Scientist: The target is a SipL SPOCS domain-containing protein from Clostridia: MPKKCFGDNVGDEMCPGEGDVISFHIQTTLSGLLDIPLQKPPKEEIFDSTHEIDITKLKSITVARPQGKKVLVTGTFMAGIEYLAKTEEQTVHFFHSDIPFQVLIKDNDGTMLDLDFDLNEYIAHVCVEHEEYQQVDERTIAYEVVLLIWLQRKDN

The starting design is a 69-residue minibinder: MYTLKSRSGREVSVSKEQLKDFIASIYDFFANRPNKNSGSELELYDEDGNMMSTIKTKEQLKKILEKLQ

In silico complex, binder last:
Amino acid sequence: MPKKCFGDNVGDEMCPGEGDVISFHIQTTLSGLLDIPLQKPPKEEIFDSTHEIDITKLKSITVARPQGKKVLVTGTFMAGIEYLAKTEEQTVHFFHSDIPFQVLIKDNDGTMLDLDFDLNEYIAHVCVEHEEYQQVDERTIAYEVVLLIWLQRKDN
Amino acid sequence: MYTLKSRSGREVSVSKEQLKDFIASIYDFFANRPNKNSGSELELYDEDGNMMSTIKTKEQLKKILEKLQ
């Protein structure tokens, strides 16, 4: 399997703005725990965070009941945590963890994608609607992330 | 000593060596990710209190590492 499919159909991380028509979309939530690797010092305090999102698969599939199409989006939310170590010097450290996601965009506001749907006419974007990290203990951070994955129709 | 400032305004002092290691880790995180103009949401200040850089892009991270040589 190639590392990246539909490169021309994957857009930047972007939230829809005023005037954007969200033709096809889905929301998904990601939640769980991140563990600081043992080779890194334990945490006293989360200093800040960053992230990256990589779409690794984007394809339309044909389904049978009812007959139509859905869009499979597979990717990774890569969380990066900047933290202060539980040491006398409170040194600054960074670790990251990959959170996979896979969703099906199944309709346009309840209307099934028909067999004429052409994914090549769209650009997929991920919008981070919510991103929150909470300290659990010195090596564990809880995360809650809400993603909107949406298809933007190409102007051409 | 350098100062890092978080989005929430938390400030920490870091030595040059700590900063090099820290920035290198973030740069490695972003290094193989095309189509993103992203980085940490941090600000970096020099010993005189002047902003040296924001830390938002791979290019900024690379320039900081070069200056810290």

How does it sit?

Colleague: It lies across the target's strands. Binder Leu4, Val12 and Leu42 gather around target Phe47, while the binder's first helix sets Phe22, Ile26 and Phe29 against target Phe94. Binder Arg7 and Arg10 form salt bridges with target Asp48 and Glu45, respectively. All structures and outcomes here are model predictions, untested by experiment.

Scientist: Each round mutates the best design so far, the template. What does S40R do?

Colleague: It is inferior by the score. Loop residue Ser40 hydrogen-bonds to target Glu82. Arginine makes salt bridges with both Glu82 and Asp48, but nearby binder residues lose contacts with target Thr50 and Glu52, which may outweigh the gain.

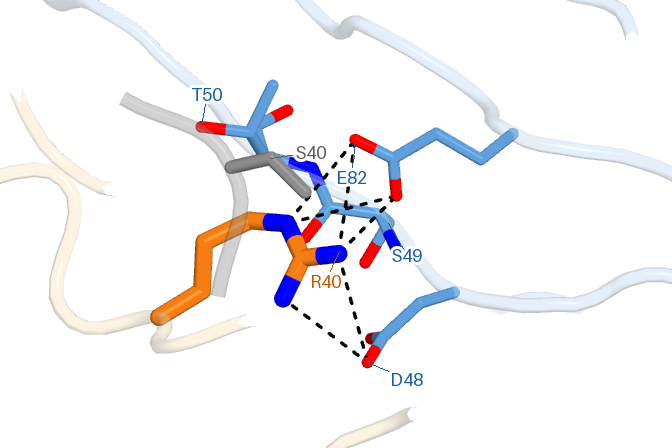
S40R near target Asp48, Ser49, Thr50 and Glu82, with the old binder overlaid on the new pose, the old side chain gray, the new orange and target residues blue. The close-ups each come from a single predicted structure, whose polar contacts are dashed; some don't hold up in repeat predictions, and the text doesn't count them.

Scientist: And L42Y, in the third strand?

Colleague: That is computed to be strongly unfavorable. Tyrosine keeps leucine's contacts and adds a hydrogen bond to target Glu82, but binder Leu4, Ser6 and Arg7 lose interactions with target Val92 or Asp48. The larger ring may crowd its neighbors.

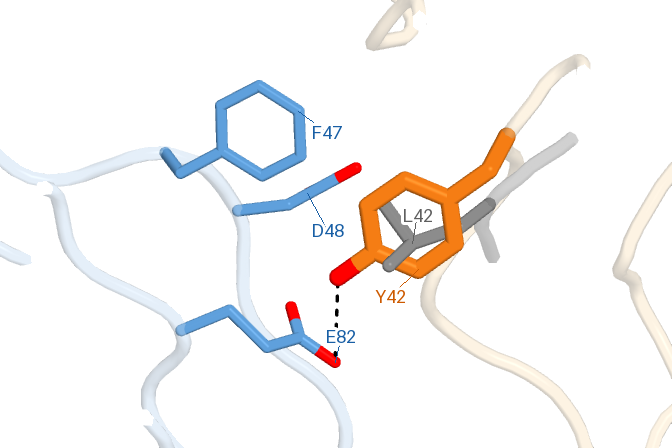
L42Y beside target Phe47, Asp48 and Glu82.

Scientist: What about S38N/E41M/L42I?

Colleague: It is about level by the score, so the template stays. Binder position 38 trades a hydrogen bond to target Glu52 for one to Thr50, which binder Gly39 gives up. Position 41 still only grazes target Asp48, and isoleucine preserves leucine's contacts.

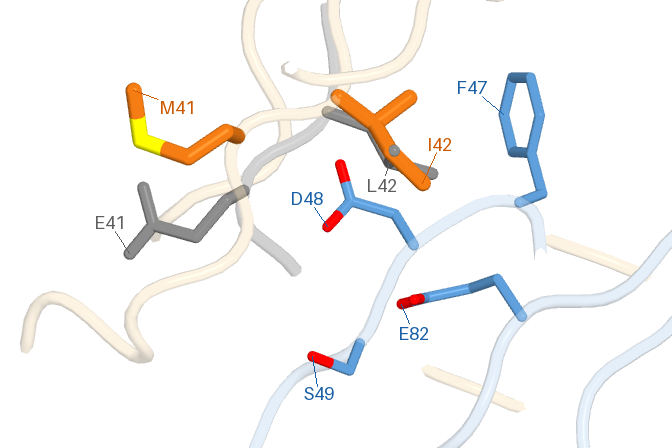
L42I and E41M with target Phe47, Asp48, Ser49 and Glu82.

Scientist: How does S6A/R33Y fare?

Colleague: The pair is computed to be unfavorable. Alanine retains serine's contacts with target Phe47 and Asp48. In the binder loop, tyrosine keeps arginine's contact with target Met78 but not Glu52, and binder Ser38 also releases Glu52. That could matter, though neither mutation is isolated.

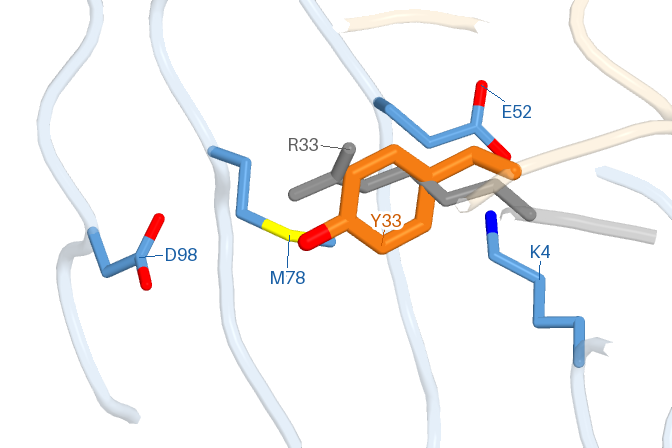
R33Y with target Lys4, Glu52, Met78 and Asp98.

Scientist: And R33P?

Colleague: It is superior by the score and becomes the template. Proline gives up target Glu52 and Met78 without finding a stable partner. Binder Phe29 gains target Gly80, but other contacts disappear, so contacts alone don't explain this. Perhaps proline's rigidity suits the loop.

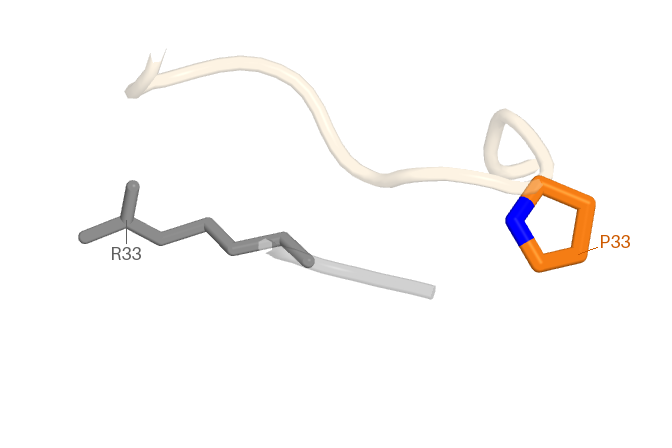
R33P, with the old binder overlaid on the new pose and no target residue near enough to draw.

Scientist: What comes of S6N/G39N?

Colleague: This is computed to be favorable, and both mutations carry forward. In the first strand, Asn6 adds a hydrogen bond to the backbone of target Phe47. Where loop residue Gly39 offers just a backbone bond to target Thr50, asparagine bonds to Thr50, His51 and Glu131. Amides both donate and accept hydrogen bonds, which plausibly suits these strands, but either mutation could be responsible.

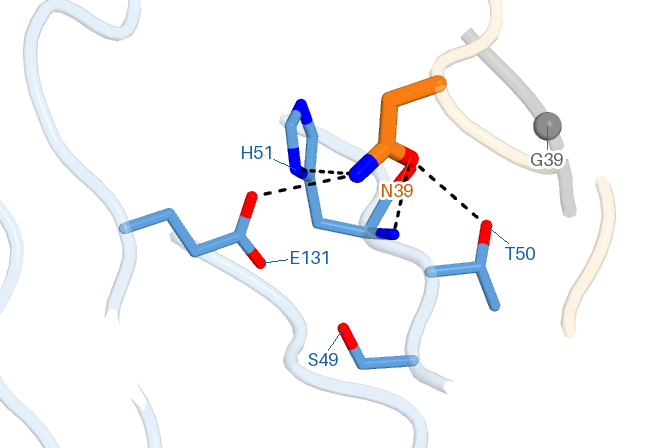
G39N with target Ser49, Thr50, His51 and Glu131, the old binder overlaid on the new pose.

Scientist: What about R7K/K36R?

Colleague: By the score, it is inferior. Arg7 grips target Asp48 and the Ser49 backbone, whereas lysine here only brushes Asp48. Binder position 36 also loses target Asp12. Both loop positions keep their charge, so charge alone seems insufficient.

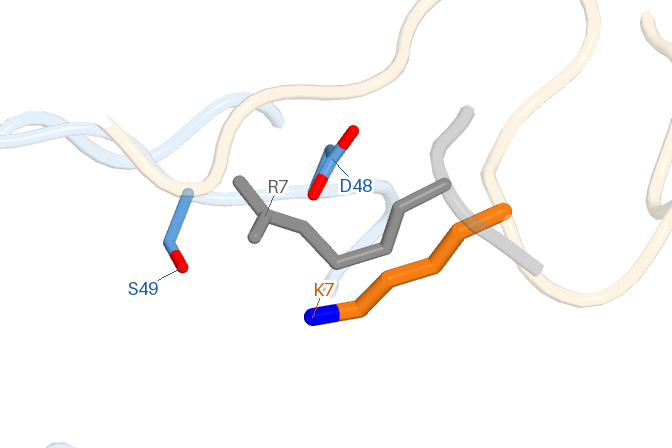
R7K beside target Asp48 and Ser49.

Scientist: And N35L?

Colleague: It is far inferior by the score. The template's Asn35 hydrogen-bonds to target Glu13, which leucine's side chain cannot do. Binder Asn37 also loses its bond to that residue's backbone, suggesting that Asn35 helps position the loop.

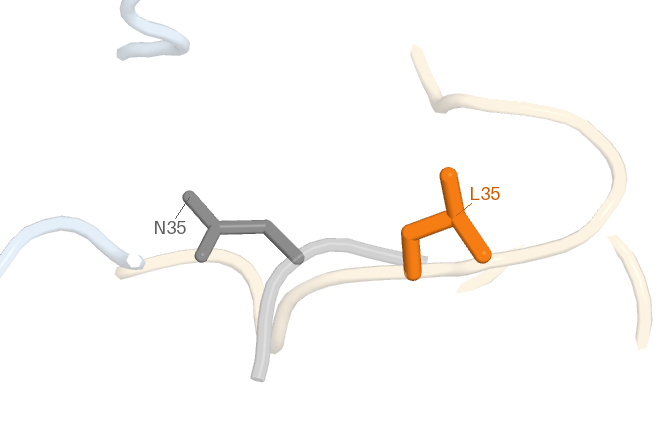
N35L, with the old binder overlaid on the new pose and no target residue within drawing range.

Scientist: How does R7K/S25D/P33R compare?

Colleague: It is computed to be unfavorable. On the helix, Asp25 turns serine's faint contact with target Lys40 into a salt bridge, and binder Arg33 regains target Glu52 and Met78. However, Lys7 hardly reaches target Asp48, binder Asn37 releases target Glu13, and the proline is gone. These possible costs can't be separated.

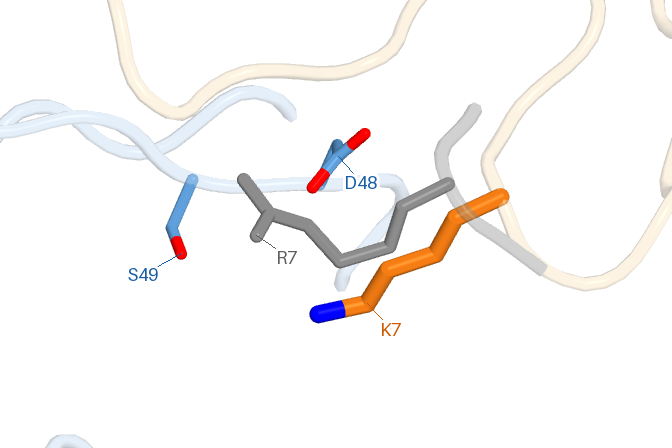
R7K with target Asp48 and Ser49.

Scientist: What does R7I/F22E do?

Colleague: It is far inferior by the score, and the binder cannot be placed reliably. The template's Phe22 rests against target Glu82, Val92, His93 and Phe94. Glutamate would bring negative charge beside Glu82, while isoleucine forfeits Arg7's salt bridge. Either could be damaging.

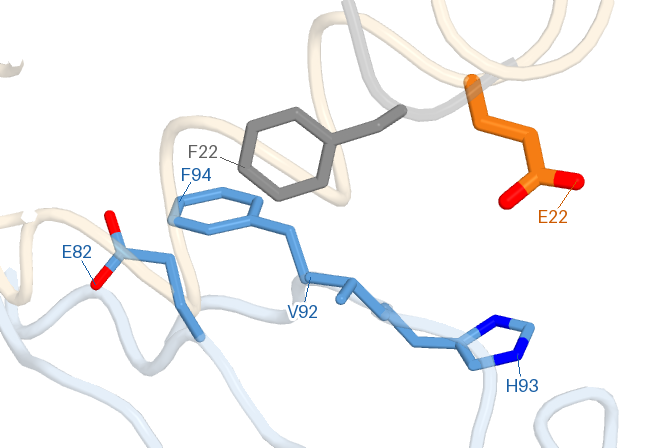
F22E overlaid on the earlier pose, with target Glu82, Val92, His93 and Phe94.

Scientist: And R7K alone?

Colleague: That is inferior by the score. This time lysine keeps the interactions with target Asp48, but bonds to target Ser49's side chain instead of its backbone. Every Lys7 variant lacks that backbone bond, suggesting that arginine's branched tip serves both partners better.

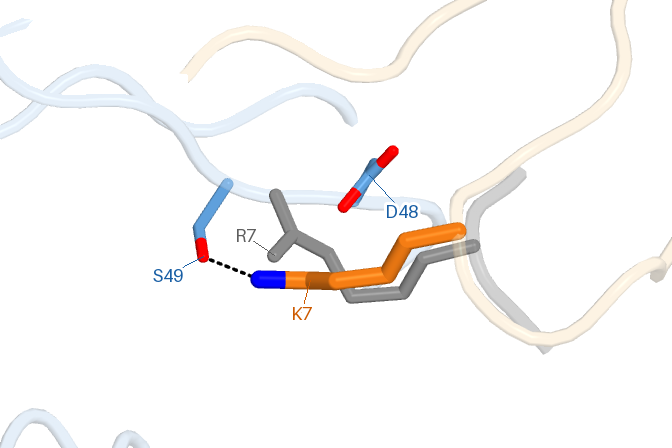
R7K near target Asp48 and Ser49.

Scientist: What about F22K/N37E?

Colleague: It is computed to be strongly unfavorable, with no dependable binding arrangement. It removes both the helix's Phe22 ring and the loop amide that bonds to target Glu13. Neither charge fares well at position 22, consistent with a need for hydrophobic bulk, though neither appears alone.

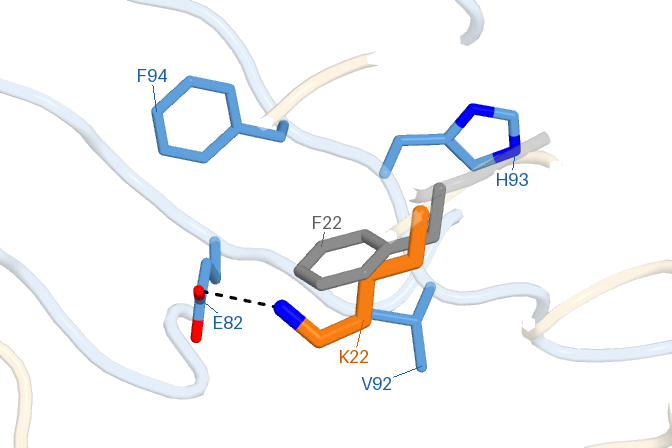
F22K with target Glu82, Val92, His93 and Phe94.

Scientist: How about L4D, in the first strand?

Colleague: By the score it is far inferior, and its placement is uncertain. Leucine touches target Phe47 and Val92, a nonpolar patch that probably cannot compensate for stripping water from aspartate.

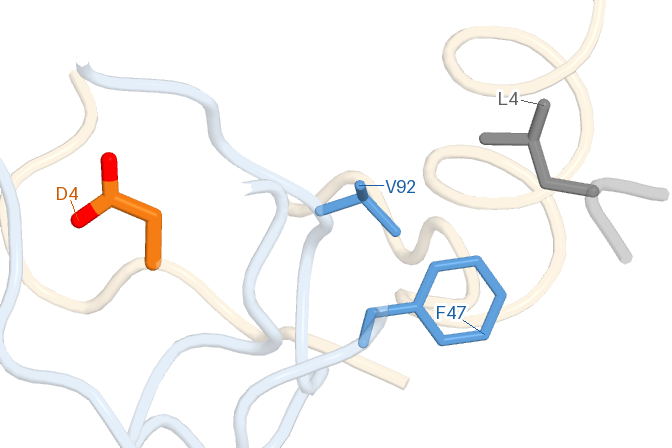
L4D overlaid on the earlier pose, with target Phe47 and Val92.

Scientist: And Q18M, on the helix?

Colleague: It is computed to be strongly unfavorable, again without a trustworthy pose. Gln18 simply leans against target Thr91, so the contacts don't explain so large an effect. Losing a polar group may contribute.

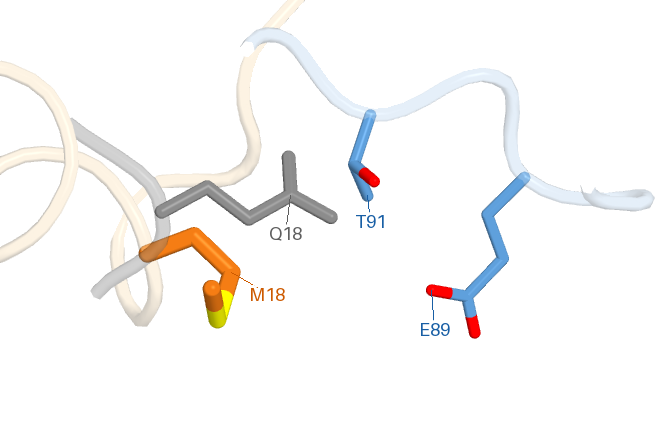
Q18M overlaid on the earlier pose, with target Glu89 and Thr91.

Scientist: What happens with Q18N/S25D/S40L?

Colleague: It is superior by the score, and all three join the template. The shorter Asn18 keeps target Thr91 and adds a hydrogen bond to Val92's backbone. Asp25 pairs with target Lys40 and rests on Phe94, while Leu40 meets target Thr50 more fully than serine does. Binder Ala31 and Asn35 also gain contacts with target Glu52. The credit belongs to the combination.

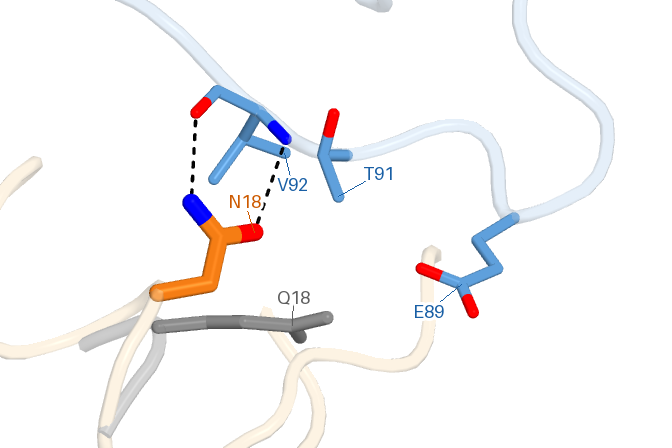
Q18N with target Glu89, Thr91 and Val92.

Scientist: And L4Y/N35Q?

Colleague: That is computed to be strongly unfavorable, and the pose shifts. Tyr4 trades target Phe47 for Glu82, and binder Asn6 loses target Phe47 and Asp48. The template's Asn35 now bonds to target Glu52 and the Ile53 backbone, whereas glutamine bonds to His96. Either larger side chain may fit poorly.

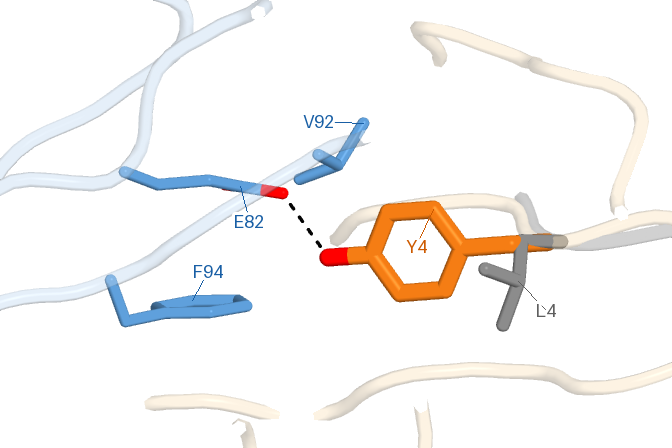
L4Y with target Glu82, Val92 and Phe94, the old binder overlaid on the new pose.

Scientist: Which design is best overall?

Colleague: The one carrying S6N/Q18N/S25D/R33P/G39N/S40L, far superior to the start by the score, with a confidently predicted interface: MYTLKNRSGREVSVSKENLKDFIADIYDFFANPPNKNSNLELELYDEDGNMMSTIKTKEQLKKILEKLQ

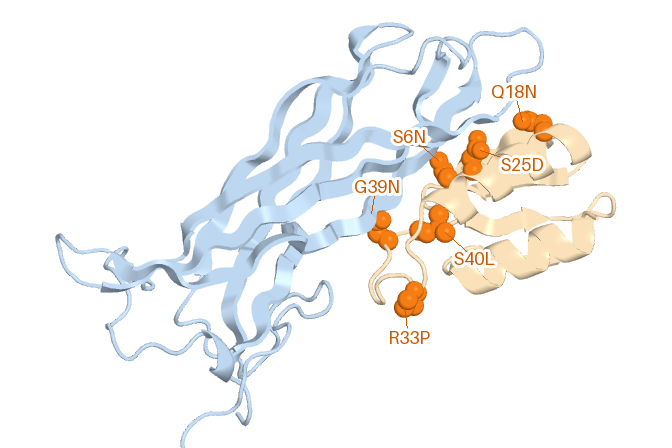
The final complex, with the target pale blue, the binder pale orange and side chains that differ from the start as orange spheres.

Scientist: So what does this target want from a binder?

Colleague: The predictions favor a hydrophobic center, with binder Leu4, Val12 and Leu42 around target Phe47, and binder Phe22, Ile26 and Phe29 over target Phe94. Around it, they favor arginine at binder position 7 for target Asp48 and Ser49, asparagine at 35 for loop hydrogen bonds, and proline at 33. Binder Asn6 with Asn39, and Asn18 with Asp25 and Leu40, are favored as groups, offering short amides to the target's backbone and an acid to its Lys40.

They disfavor charge at binder position 4 and probably 22, tyrosine at 42, arginine at 40, lysine at 7, and the nonpolar replacements tried at 18 and 35. An added salt bridge or hydrogen bond is no guarantee of a predicted gain when neighboring contacts give way.